The starting design is a 93-residue helical minibinder against prefoldin subunit alpha from Candidatus Bathyarchaeota. All structures and binding effects described here are computed, not measured.

Target sequence: MSGEKTSEKEETLRRLIAELRLMQSSAEVLQRRLELLRSMEAELRIAESALKALRDVEEGTPILIPIGGGTYIDAKIGALKRVIVGVGADVSVEMEPEKALEDLSNRLEEVERASRAVEQQLEQLLTQMEIHQEGISRLAAELRGRAGVRET

Starting design: MSVKEEADAGLDEVEEEAKEIEPQSPFLAFPKRRLLRAIRLVREYIKEDEKPNAEEYQIMIERLRKELRKLQEQEREEMERAERFERARGRGR

The binder meets the target through its second and third helices. On helix 2, Phe27 and Phe30 lie against the target's helices, while Arg33, Arg37 and Glu44 form salt bridges with target Glu110, Asp103 and Lys99, respectively. Binder Ala38, Leu41 and Tyr45 cover a largely nonpolar strand surface around target Val87, Val93 and Met95. Helix 3 rests on the turn from target Ala89 to Val91. Each design is made from the best one so far, called the template.

## Design 1: F27Y, L41F, E67R

In the F27Y, L41F and E67R variant, predicted recognition of the target is poorer. In the template, binder Phe27 touches target Arg33, Leu41 touches target Val87 and Met95, and Glu67 touches target Ala89. The variant cannot be placed reliably, so contacts do not explain the loss. The template stays.

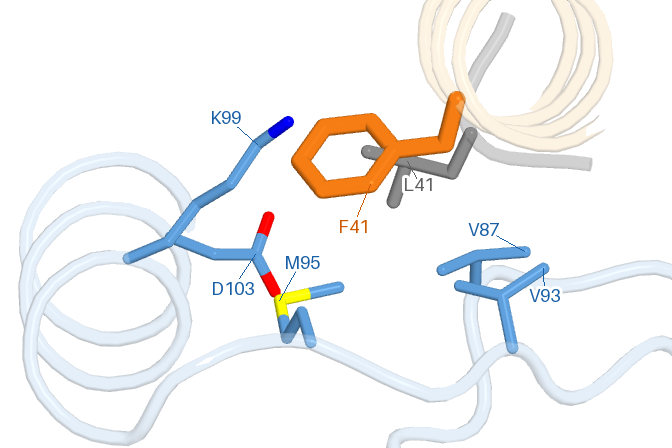
L41F near target Val87, Val93 and Met95, with the old side chain gray, the new one orange and target residues blue. Only one of the repeated predictions is pictured each time, with dashes for its possible hydrogen bonds; a bond that most other predictions lack is treated as absent in the text.

## Design 2: R89S

After R89S, the binder is expected to roughly match the template in affinity. Neither side chain at this helix 3 position holds a lasting contact. Binder Glu44 loses its salt bridge to target Lys99 at no evident cost. The mutation is not kept.

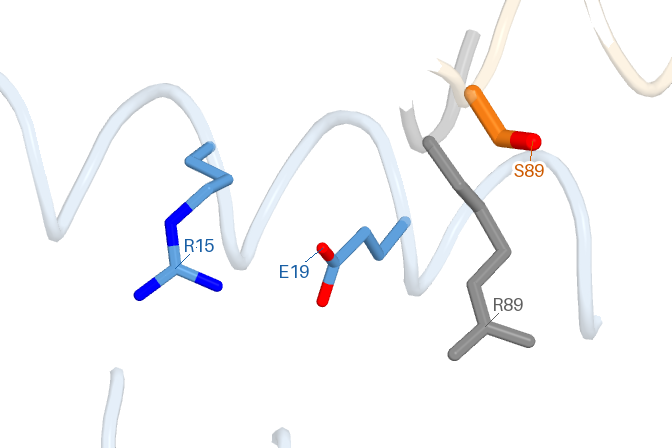
R89S with target Arg15 and Glu19.

## Design 3: L41F, F85Y

Adding L41F and F85Y is predicted to weaken binding. Binder Phe41 retains target Val87 and Met95 and extends to Val93, Lys99 and Asp103, while binder Tyr85 gains a contact with target Met23. The larger ring at 41 may fit poorly beside charged residues, though neither mutation is isolated. Both are dropped.

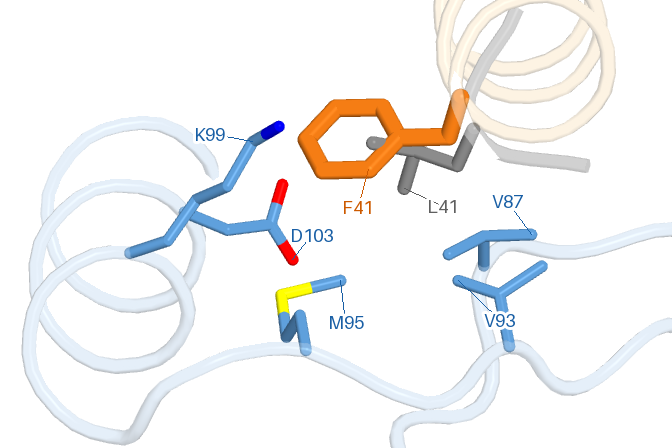
L41F with target Val87, Val93, Met95, Lys99 and Asp103.

## Design 4: R34D

Introducing R34D greatly raises predicted binding. On helix 2, Arg34 only grazes target Met40 and Val87, whereas Asp34 forms a salt bridge with target Arg107. That arginine also lies close to binder Arg37, so an acid plausibly offsets a crowding of positive charge. Binder Pro26 and Phe30 gain contacts with target Ala117 and Ala114, respectively, although binder Arg33 now approaches the similarly charged target Arg113. This design becomes the template.

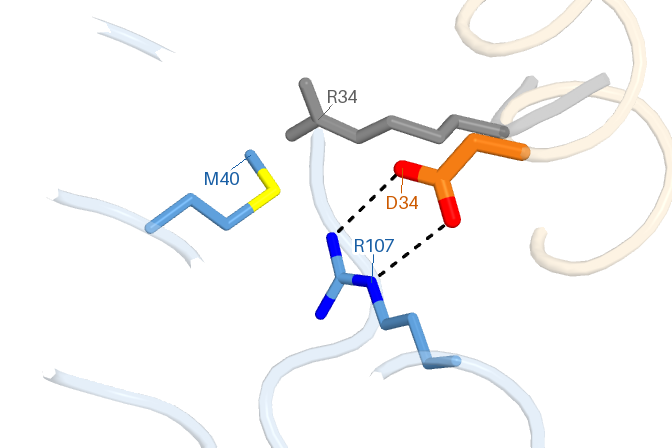
R34D with target Met40 and Arg107.

## Design 5: R37Q, F85W

In the R37Q and F85W variant, modelled recognition is far poorer. Binder Arg37 hydrogen-bonds to the backbone of target Val87 and pairs with target Asp103; glutamine does neither, merely brushing target Arg107 and Glu110. Binder Phe85 lies against target Leu22 and Met23 in this template, but tryptophan keeps only Leu22. The binder shifts, and its Phe30 leaves target Leu37 and Met40. Either mutation could contribute, and neither is kept.

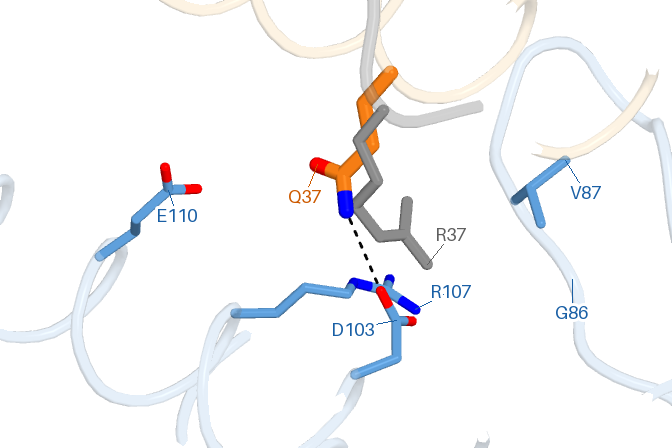
R37Q with target Val87, Asp103, Arg107 and Glu110.

## Design 6: R37Q

After R37Q alone, the binder shows a large predicted loss in affinity. Gln37 only skims target Glu110, and binder Pro26, Phe30 and Phe85 also shed contacts. This mutation therefore suffices for a large loss without F85W, probably because the shorter, neutral glutamine cannot link target Asp103 and the Val87 backbone. Binder Arg37 stays.

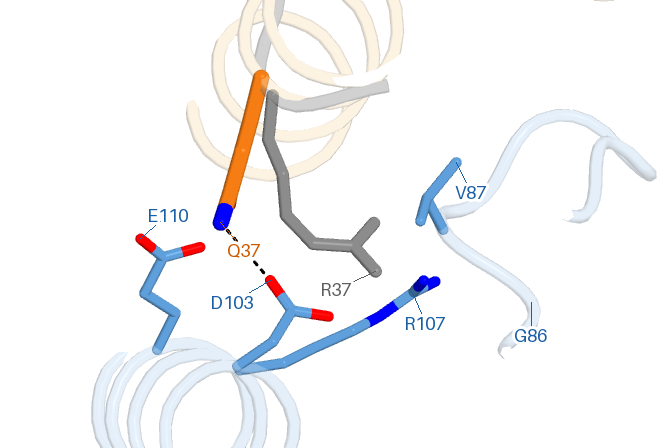
R37Q with target Gly86, Val87, Asp103, Arg107 and Glu110.

## Design 7: F30V, L64F

Adding F30V and L64F is expected to make binding much weaker. Binder Phe30 spans target Leu37, Met40, Glu110, Val111 and Ala114, while valine hardly reaches Glu110 and Ala114. On helix 3, Phe64 makes fuller contact than leucine, meeting target Ala89 and Val91. Binder Asp34 also ends up near target Glu110, another acid. Losing the ring between the target's helices is the likelier cause, but is not tested alone. The template is unchanged.

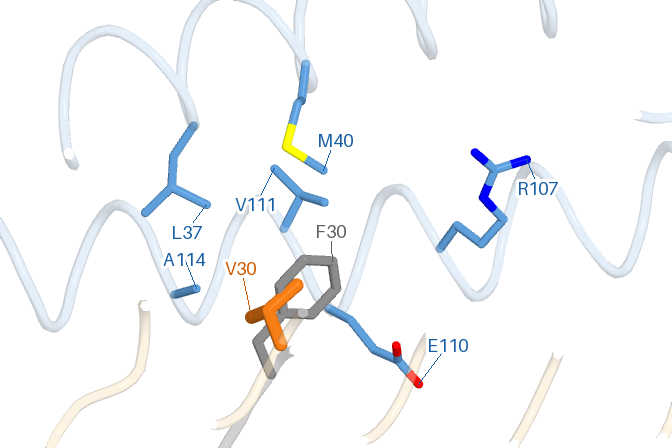
F30V with target Leu37, Met40, Glu110, Val111 and Ala114.

## Design 8: F27W, E44D, F85N

Introducing F27W, E44D and F85N lowers predicted binding. Binder Phe27 leans on target Arg33 and makes a backbone hydrogen bond to it, whereas Trp27 finds no stable partner. Binder Asn85 gives up target Leu22 and Met23, while Asp44 preserves the bridge to target Lys99. The binder moves, and its Phe30 loses target Met40 and Glu110. Reduced nonpolar contact may explain the result, and all three mutations are discarded.

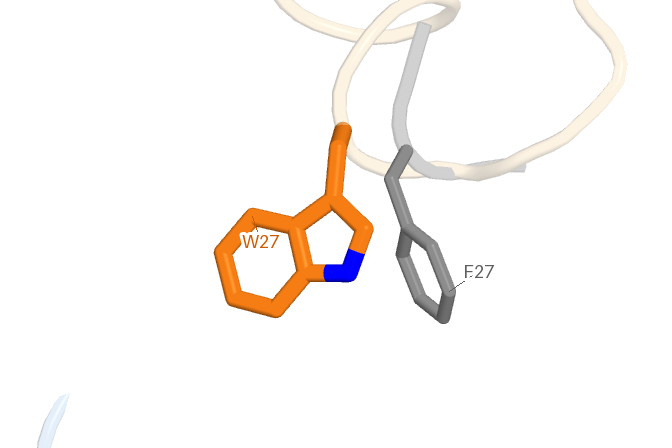
F27W, with the old binder laid onto the new pose and no target residue close enough to draw.

## Design 9: F27M, Y45L

In the F27M and Y45L variant, computed recognition is far poorer. Binder Met27 touches target Val29, Leu30 and Arg33 but lacks the backbone hydrogen bond. Binder Leu45 meets target Val93, as tyrosine does. Despite new contacts elsewhere, including a salt bridge from binder Arg89 to target Glu19, binder Arg37 loses its hydrogen bond to target Val87. The lost bonds may outweigh the gains. Neither mutation is kept.

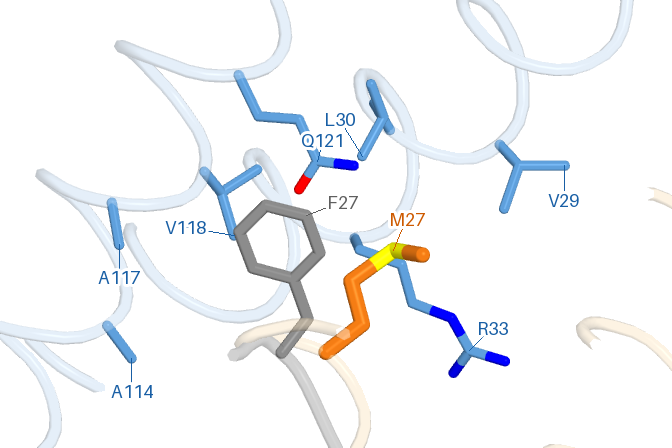
F27M with target Val29, Leu30 and Arg33.

## Design 10: R89S

After R89S, now on the template containing Asp34, predicted affinity is about the same. Arginine and serine both touch target Glu19, suggesting that this contact does not need a positive charge. The template retains Arg89.

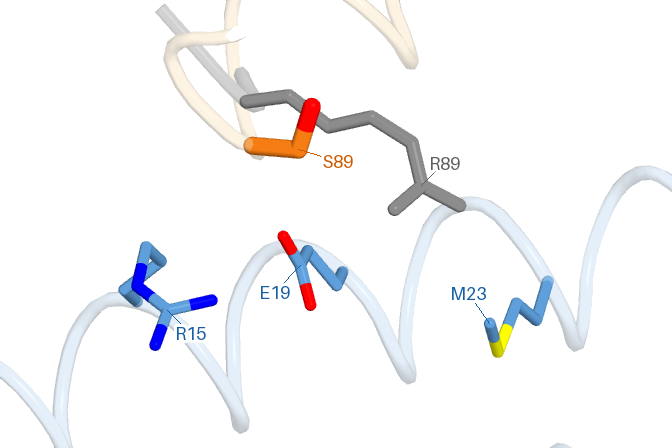
R89S with target Arg15, Glu19 and Met23.

## Design 11: F27Q, V42I, Y45I

Adding F27Q, V42I and Y45I is predicted to make binding far weaker. In the template, Phe27 engages target Arg33, Val42 lightly touches target Val87, Val91 and Val93, and Tyr45 rests on target Val93. No dependable arrangement emerges for the variant, so the cause remains open and the template stands.

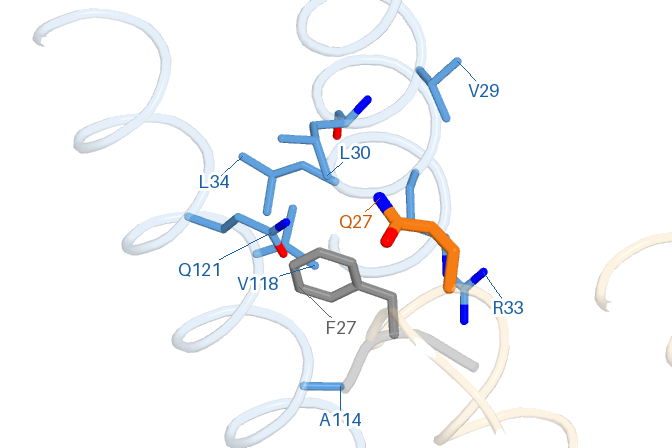
F27Q, with the variant laid onto the earlier design's pose, near target Val29, Leu30, Arg33 and Leu34.

## Design 12: L41D

Introducing L41D sharply lowers modelled binding. Binder Leu41 covers target Val87 and Met95; aspartate keeps Val87, loses Met95 and sits close to target Asp103. Placing a charge on a nonpolar patch, next to another acid, probably costs both desolvation and repulsion. Leucine stays.

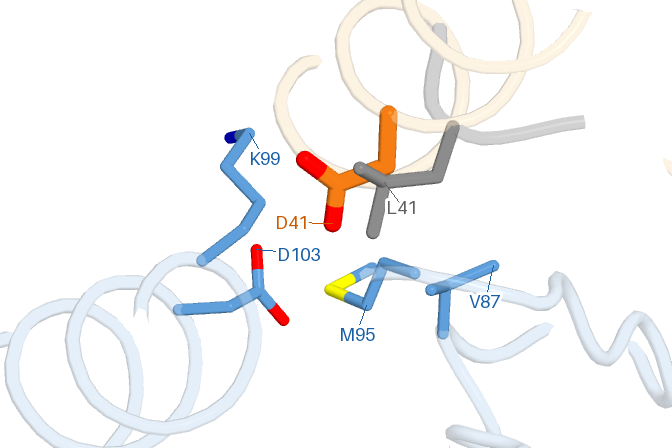
L41D with target Val87, Met95, Lys99 and Asp103.

## Design 13: R63K, A88V

In the R63K and A88V variant, predicted recognition is better. Binder Lys63 preserves arginine's contacts with target Asp90 and Val91, including the hydrogen bond to the Asp90 backbone, and adds a salt bridge to that aspartate. Farther along helix 3, Ala88 scarcely reaches target Arg15 and Leu22, while the bulkier valine settles against target Ala18, Glu19 and Leu22. The charge pair, the fuller packing or both could be responsible. This design becomes the template.

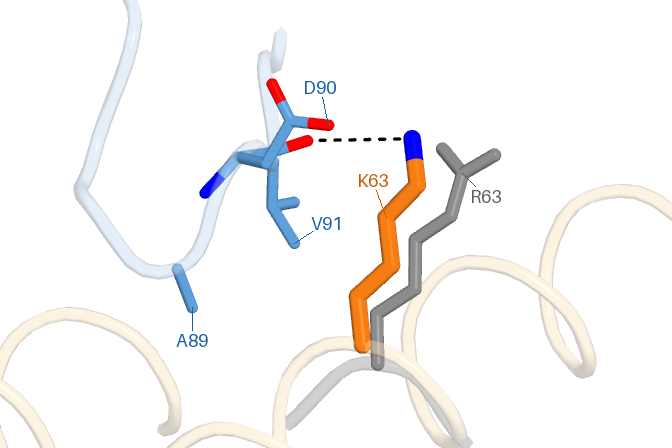
R63K with target Ala89, Asp90 and Val91.

## Design 14: M79K, R84E

After M79K and R84E, expected affinity is roughly level with the template. Binder position 79 has no persistent contact either way, and Glu84 meets target Leu22 more fully than arginine does. Binder Phe27 gains target Leu30, while binder Glu78 loses a salt bridge with target Arg33. These changes may be minor or may cancel, and the mutations are not carried forward.

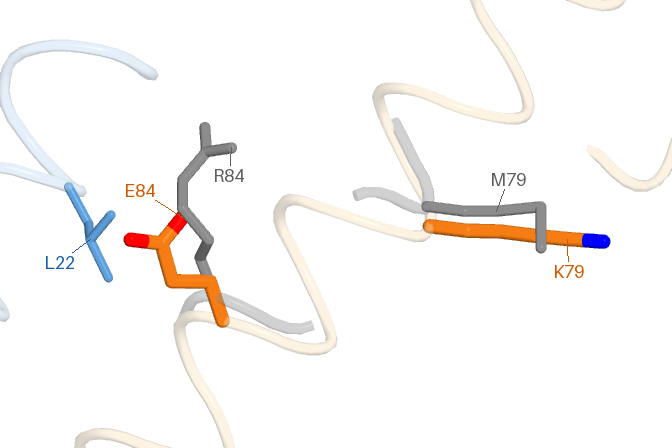
R84E and M79K with target Leu22.

## Design 15: F27V, P31E, L71I

Adding F27V, P31E and L71I is predicted to tighten binding. Binder Val27 keeps the contact with target Arg33 but loses phenylalanine's contact with target Leu37. Binder positions 31 and 71 do not consistently touch the target before or after, and binder Phe85 gains target Glu19. The contacts do not readily explain the gain; replacing a proline might steady helix 2, but no variant isolates that. All three mutations enter the template.

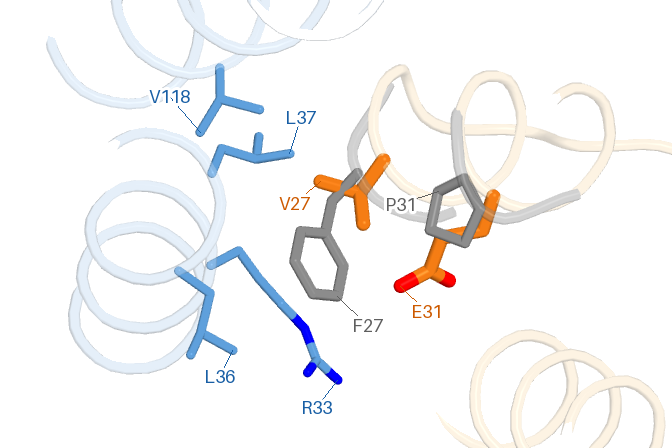
F27V and P31E with target Arg33, Leu36, Leu37 and Val118.

## Design 16: F85M

Introducing F85M leaves predicted binding essentially intact. Binder Met85 keeps target Glu19 and Leu22 but loses Met23, so a flexible nonpolar side chain seems to serve about as well as the ring. The template keeps Phe85.

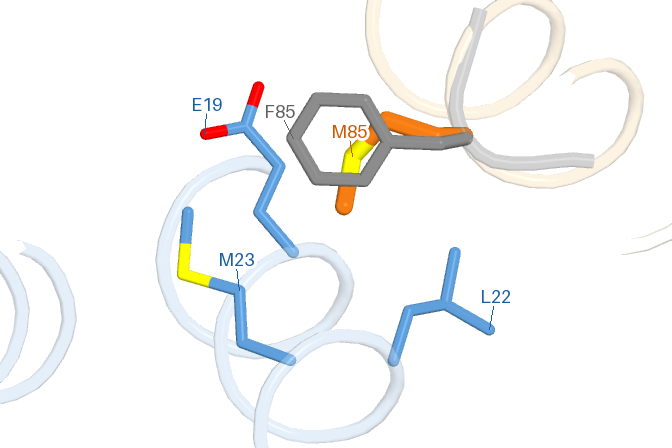
F85M with target Glu19, Leu22 and Met23.

## Design 17: D34S

In the D34S variant, modelled recognition is poorer. Serine loses the salt bridge to target Arg107 and only grazes target Val87, while binder Arg37 no longer nestles against that valine. Since both arginine and serine trail aspartate here, the negative charge itself appears useful. Asp34 stays.

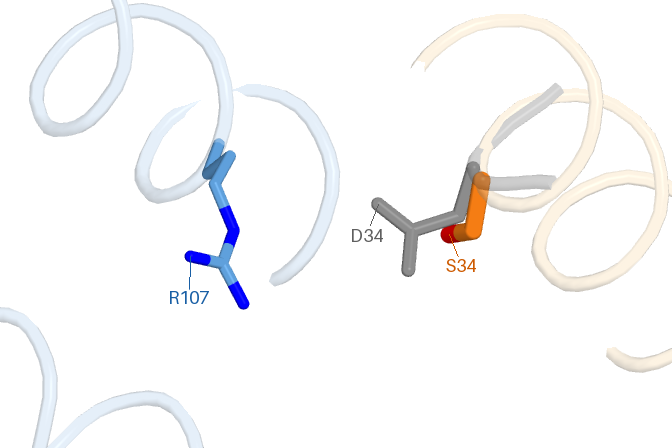
D34S with target Arg107.

## The final design and what the target wants

The best design overall is design 15, which carries F27V, P31E, R34D, R63K, L71I and A88V. It is predicted to bind far better than the start, and its interface is modelled with confidence.

Final design: MSVKEEADAGLDEVEEEAKEIEPQSPVLAFEKRDLLRAIRLVREYIKEDEKPNAEEYQIMIEKLRKELRKIQEQEREEMERAERFERVRGRGR

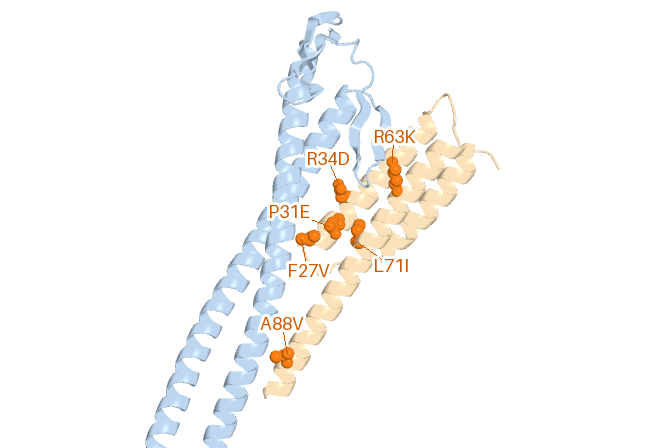
The whole final complex, with the target pale blue, the binder pale orange and side chains that differ from the start as orange spheres.

The predictions favor a helix 2 that matches the target's charges while covering its nonpolar patches. Single mutations give the clearest evidence: an acid at binder position 34 for target Arg107, arginine at 37 for target Asp103 and the Val87 backbone, and leucine at 41 for target Val87 and Met95. Combined mutations suggest keeping binder Phe30 between the target's helices and binder Tyr45 on its strand. Binder Val27, Glu31 and Ile71 are supported only as a set.

On helix 3, the predictions favor the pairing of Lys63, beside target Asp90, with Val88, against target Ala18 and Leu22. Phenylalanine or methionine suits binder position 85, while 79, 84 and 89 tolerate the changes tried. The substitutions to avoid are arginine or serine at 34, glutamine at 37 and aspartate at 41, and, less certainly, a small side chain at 30 or bulkier rings at 27 and 41. Extra contacts alone do not ensure better predicted binding; this target appears to reward well-placed charge pairs around a closely fitting nonpolar core.